Client: Which surface of the target, ribosome-binding factor A from Sulfurimonas sp., does this minibinder cover?

Consultant: It covers a patch of strands, loops and helices where acidic side chains mix with leucines, and continues along a helix near the target's C-terminus. All structures and effects on binding here are computed predictions, not measurements.

Client: Here is the target: MTEAQIKLKRTESVLLELVPKALGQMNDKRLHELDILEVKCSRGKSDAKVYINPHQLKEQEKRDYLKLLRKARPIVETFCLKDQGWYRCPTFTFEFDEQLEKSKNIDDLFSKIAKRNKDEEEA

And the 71-residue starting binder, our initial parent sequence: SRRLRRQLYYRLKYKLTKRVRYLIDRFADDGRGLERIAEAYRRAEKLLDRFKEGDEEEAEEVSRRIRRIFQ

The first candidate makes the binder replacements Tyr14→Asn + Arg21→Lys. Tyr14 lies against target Leu37, Glu38, Asp97, Gln99 and Leu100, hydrogen-bonding to Glu38, while Arg21 touches target Lys102 and Ile106. What happens?

Consultant: The modelled interface deteriorates. Lys21 keeps the arginine's contacts, but Asn14 reaches only target Leu100. Losing the broad aromatic ring is the likely cause, though the replacements aren't separated.

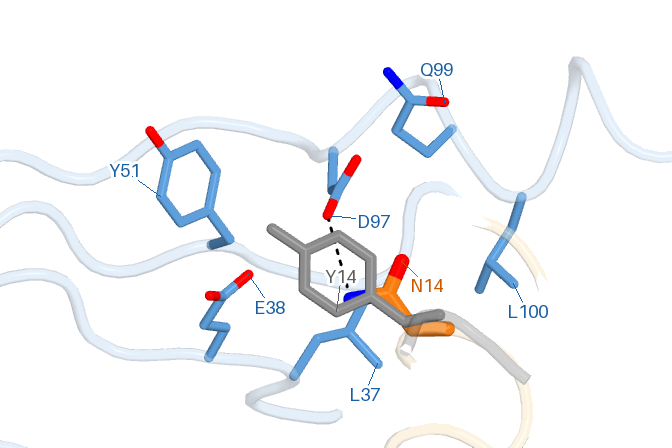
Binder Tyr14→Asn near target Leu37, Glu38 and Leu100, with the old side chain gray, the new one orange and target residues blue. Throughout, dashed lines are the polar contacts of just the one model drawn; the text goes by what most predictions agree on, which may be fewer bonds.

Client: What about Tyr14→Phe + Ile24→Ser? Tyr14 has that bond to target Glu38, and Ile24 rests on target Leu109 and Phe110.

Consultant: This pair also makes the modelled interface deteriorate. Phe14 keeps the ring contacts without the hydrogen bond, and Ser24 only grazes target Leu109. Either the missing bond or the lost hydrophobic packing could be responsible.

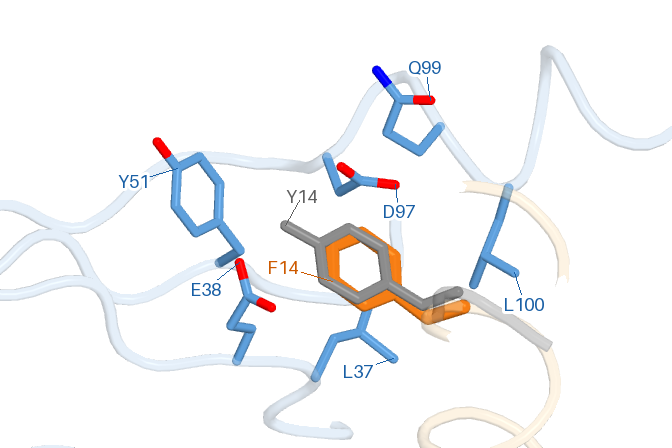
Binder Tyr14→Phe beside target Leu37, Glu38 and Asp97.

Client: In the binder's second helix, Tyr41 meets target Ile106 and Phe110. How does Tyr41→Trp fare?

Consultant: The modelled interface is about the same, so the parent sequence stays. Trp41 keeps both contacts and hydrogen-bonds to target Asp107. The contacts don't explain why that brings no gain.

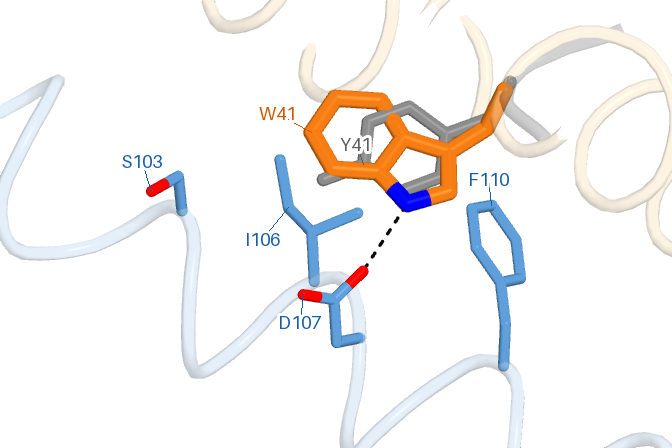
Binder Tyr41→Trp beside target Ile106, Asp107 and Phe110.

Client: And Tyr10→Leu + Ala38→Gly? Tyr10 touches target Asn53, His55 and Leu100, and Ala38 touches target Phe110.

Consultant: The modelled interface improves, and this candidate becomes the parent sequence. Leu10 sits against target Asp35 and Leu100, while Gly38 hardly reaches target Phe110. Binder Tyr14 now hydrogen-bonds to target Asp97, although binder Arg6 and Gln7 lose bonds to the target's backbone. Smaller side chains may let the helices settle differently, but neither replacement can take the credit alone.

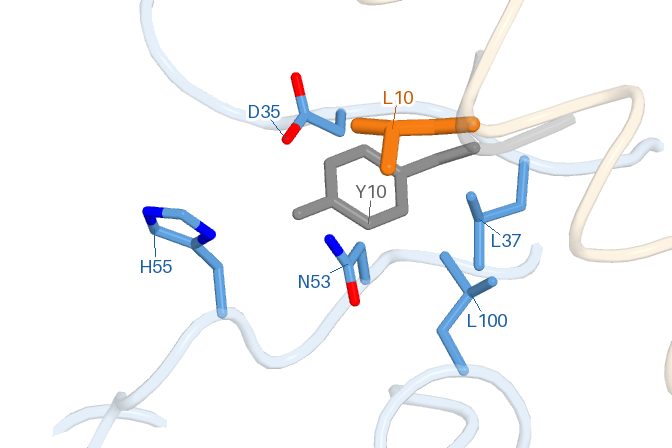
Binder Tyr10→Leu among target Asp35, Asn53, His55 and Leu100.

Client: Next is Lys13→Met + Tyr14→Phe. Lys13 leans on target Leu100, and Tyr14 bonds to target Asp97.

Consultant: Here the modelled interface deteriorates sharply. Met13 still touches target Leu100, and Phe14 keeps its packing but cannot make the bond. Removing the hydroxyl, the lysine's charge or both may be costly beside this acidic surface.

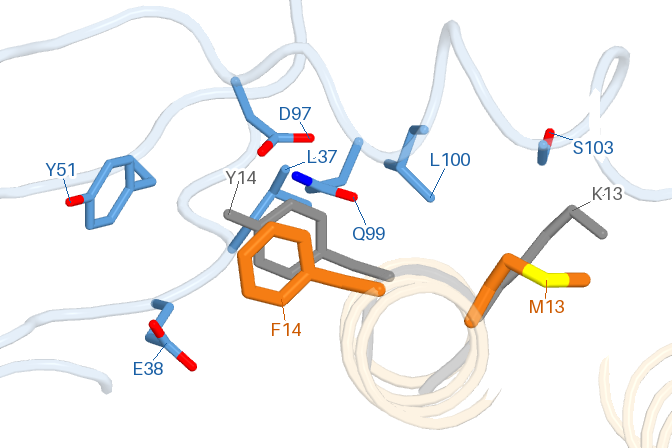
Binder Lys13→Met + Tyr14→Phe near target Glu38, Asp97 and Leu100.

Client: Suppose it's Tyr14→Phe + Tyr41→Lys, changing the tyrosine bonded to target Asp97 and the one on target Ile106 and Phe110?

Consultant: The modelled interface deteriorates. Phe14 loses the bond and its contact with target Gln99. Lys41 keeps both neighbours and adds a salt bridge to target Asp107, which apparently cannot make up for losing a hydroxyl at one site and a ring at the other.

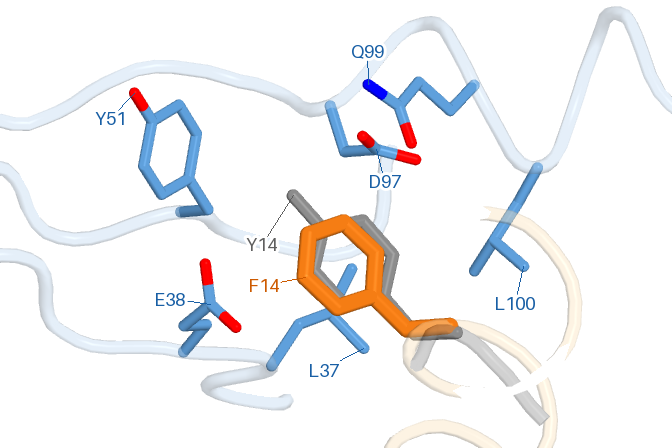
Binder Tyr14→Phe beside target Asp97, Gln99 and Leu100.

Client: Binder Val20 contacts target Ile106 and Phe110. What does Val20→Ala do?

Consultant: It leaves the modelled interface essentially unchanged, and the parent sequence keeps valine. Ala20 touches only target Ile106, perhaps tolerably because other binder residues still cover Phe110.

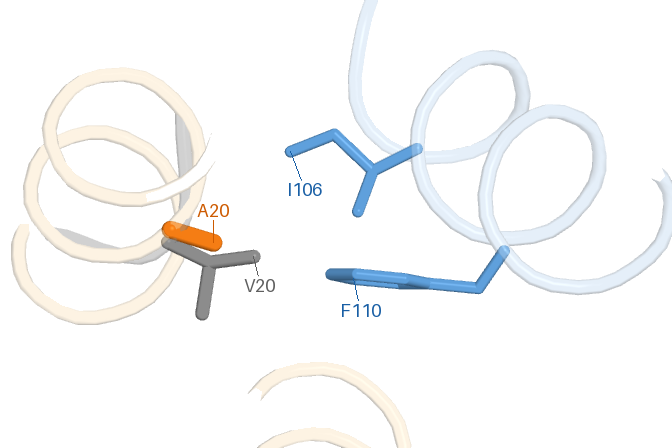
Binder Val20→Ala facing target Ile106 and Phe110.

Client: How about Arg3→Lys? Arg3 bonds to the backbone of target His32 and forms a salt bridge with target Glu33.

Consultant: The modelled interface holds level, and the replacement isn't kept. Lys3 merely brushes target Glu33, suggesting that these polar links at the helix's tip contribute little.

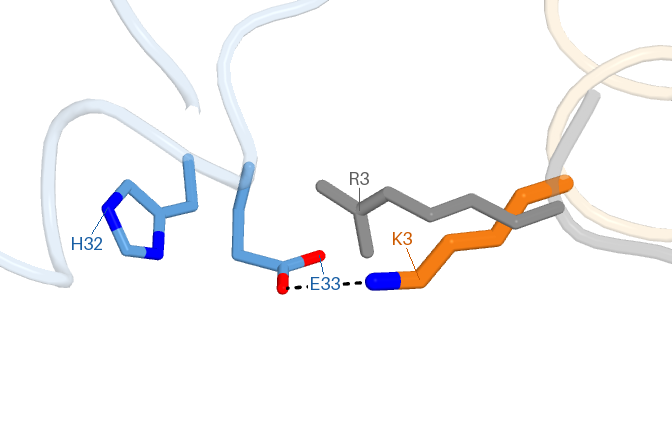
Binder Arg3→Lys near target His32 and Glu33.

Client: Consider Arg6→Tyr + Arg11→Tyr. Arg6 pairs with target Asp35. Arg11 bonds to the backbone of target Leu16 and Ile36, and lies against target Leu16 and Leu37.

Consultant: The modelled interface deteriorates severely. The binder can't be placed reliably, so there are no new contacts to describe. Tyrosine lacks arginine's positive charge and multiple hydrogen-bond donors, which probably matters at one or both positions.

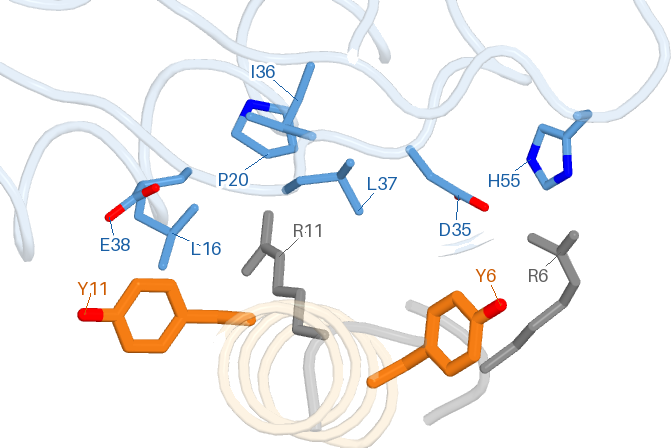
Binder Arg6→Tyr + Arg11→Tyr with target Leu16, Asp35 and Ile36.

Client: Binder Thr17 sits against target Gln99, Ser103 and Ile106. What comes of Thr17→Val?

Consultant: With valine the modelled interface improves, so it joins the parent sequence. Val17 touches target Gln99 and Ile106, and binder Ile24 picks up target Leu109, though a few nearby contacts drop away. Swapping a hydroxyl for a methyl preserves the branched shape and plausibly suits the partly hydrophobic surroundings.

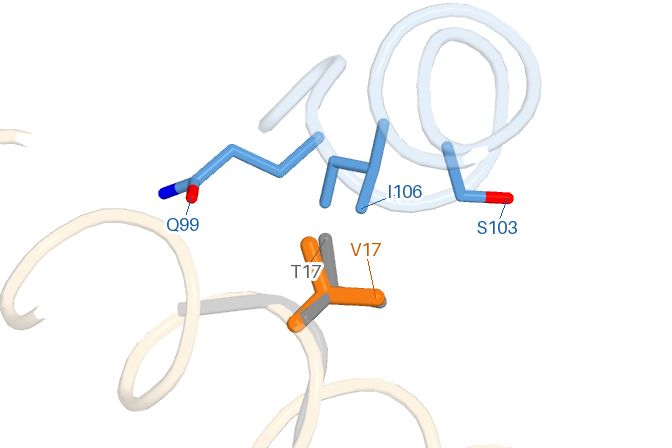
Binder Thr17→Val beside target Gln99, Ser103 and Ile106.

Client: What of Arg11→Trp + Tyr14→Lys? Arg11 holds the target backbone at Leu16 and Ile36, and Tyr14 covers the patch around target Leu37 and Asp97.

Consultant: A large deterioration of the modelled interface follows, with no dependable placement of the binder. Tryptophan probably can't reproduce the arginine's bonds, nor lysine the ring's packing, but their shares of the loss are unknown.

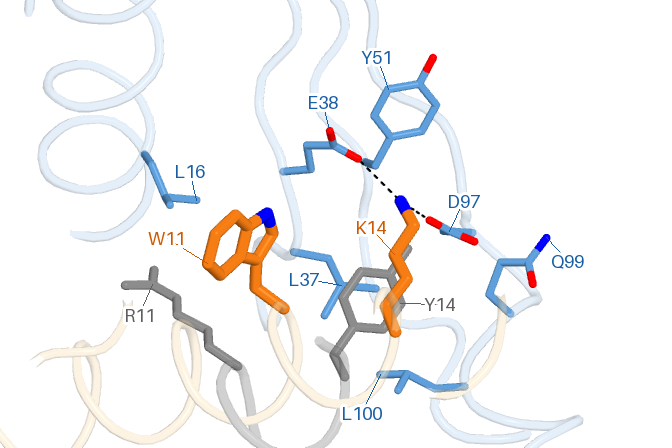
Binder Arg11→Trp + Tyr14→Lys with target Leu16, Leu37, Glu38 and Asp97.

Client: And Arg21→Ser + Tyr41→Trp? Arg21 touches target Gln99 and Ile106 and bonds to the backbone of target Lys102. Tyr41 still rests on target Ile106 and Phe110.

Consultant: The modelled interface improves, and both replacements enter the parent sequence. Ser21 only skims the arginine's partners. Trp41 spans target Ser103, Ile106, Asp107 and Phe110, hydrogen-bonding to Asp107. The wider ring may help, but it made no real difference alone earlier, so the gain could depend on Ser21 or on the replacements adopted since.

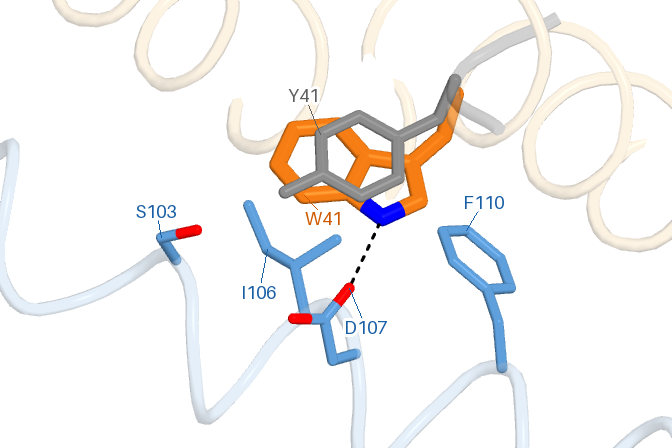
Binder Tyr41→Trp along target Ser103, Ile106, Asp107 and Phe110.

Client: What does Lys13→Met do by itself? The lysine still touches target Leu100.

Consultant: The modelled interface deteriorates steeply. Met13 retains that contact, so the packing offers no explanation. The positive charge may matter for longer-range attraction to the acidic patch. This replacement could also account for much of the earlier loss when it was paired with Tyr14→Phe.

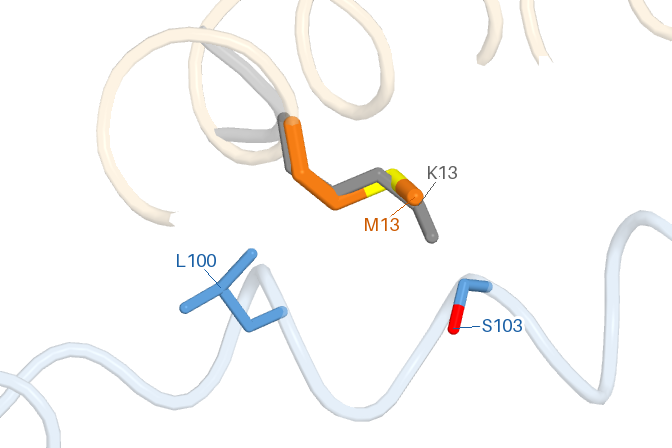
Binder Lys13→Met near target Leu100 and Ser103.

Client: Take Tyr14→His + Leu34→Trp. Tyr14 covers its usual patch, bonded to target Asp97, and binder Leu34 touches target Ile113.

Consultant: That candidate's modelled interface deteriorates. His14 keeps the same partners, including the bond, and Trp34 reaches target Leu109, Phe110 and Ile113, while binder Glu35 loses its bond to target Asn117. The smaller ring may fit less well, or the tryptophan may crowd its site; the contacts don't settle it.

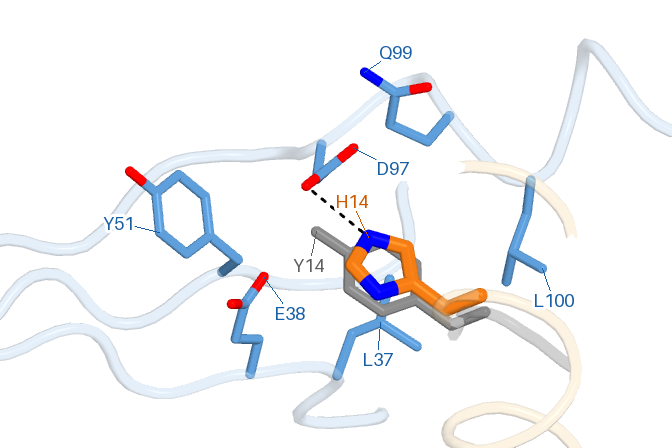
Binder Tyr14→His among target Leu37, Glu38, Asp97 and Gln99.

Client: How does Arg3→Lys + Glu35→Tyr compare? Arg3 now only grazes target His32 and Glu33, and binder Glu35 bonds to target Asn117.

Consultant: There is no appreciable change in the modelled interface, and the parent sequence stands. Lys3 has no lasting contact, and Tyr35 scarcely meets target Asn117. Both positions seem peripheral.

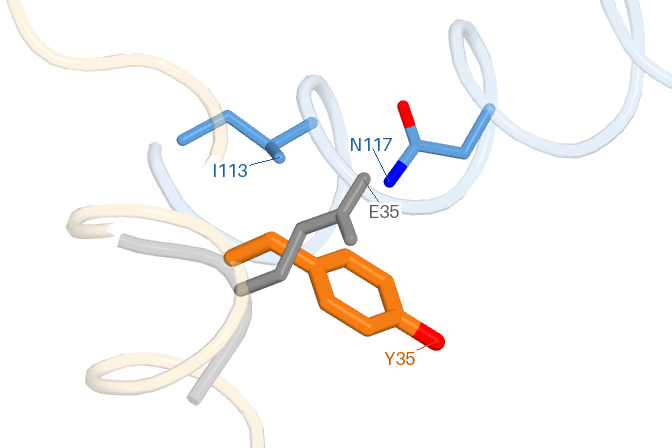
Binder Glu35→Tyr near target Ile113 and Asn117.

Client: And Leu34→Ile + Trp41→Arg? Binder Leu34 meets target Ile113, while Trp41 covers target Ser103, Ile106, Asp107 and Phe110.

Consultant: The modelled interface deteriorates greatly. Ile34 touches target Phe110, Ile113 and Ala114. Arg41 keeps target Ile106 and Phe110 and forms a salt bridge with Asp107, but no longer reaches Ser103. As with lysine, a flexible cation may be a poor substitute for a ring here, although both came with another replacement.

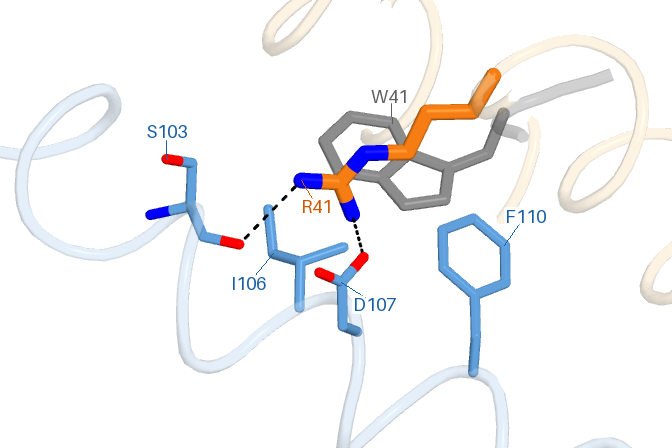
Binder Trp41→Arg beside target Ser103, Ile106, Asp107 and Phe110.

Client: Which design comes out best overall?

Consultant: The one carrying Tyr10→Leu + Thr17→Val + Arg21→Ser + Ala38→Gly + Tyr41→Trp. Its modelled interface is greatly improved over the start and is predicted with confidence. Its sequence is: SRRLRRQLYLRLKYKLVKRVSYLIDRFADDGRGLERIGEAWRRAEKLLDRFKEGDEEEAEEVSRRIRRIFQ

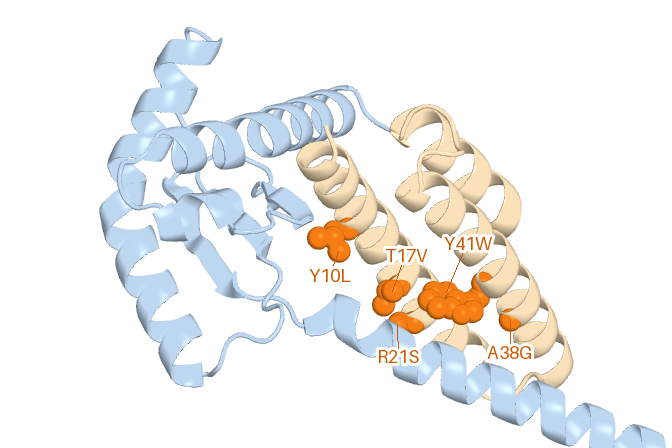
The whole final complex, with the target pale blue, the binder pale orange and side chains that differ from the start as orange spheres.

Client: So what does this target want from a binder?

Consultant: Against the acidic patch, the predictions favor positive charges around a tyrosine in the binder's first helix. Binder Arg6, Arg11 and Lys18 pair with target Asp35, Glu17 and Glu38 respectively, and Arg11 also bonds to the target's backbone. Binder Lys13 has the clearest individual support. Binder Tyr14 supplies both a broad ring and a hydroxyl, though it is never replaced alone. Nearby, the favored designs have the aliphatic Leu10 and Val17.

Along the target's C-terminal helix, the predictions favor hydrophobic cover of Ile106, Phe110 and Ile113, supplied by binder Ile24, Leu34, Ile37 and an aromatic residue at 41. Small side chains are accommodated at binder positions 20, 21 and 38, and positions 3 and 35 tolerate the replacements tried.

The predictions argue against methionine at binder position 13 and, on the evidence of paired replacements, against aromatics at 6 and 11, giving up Tyr14, serine at 24 or a cation at 41. An extra salt bridge or a longer set of contacts doesn't by itself mean stronger predicted binding.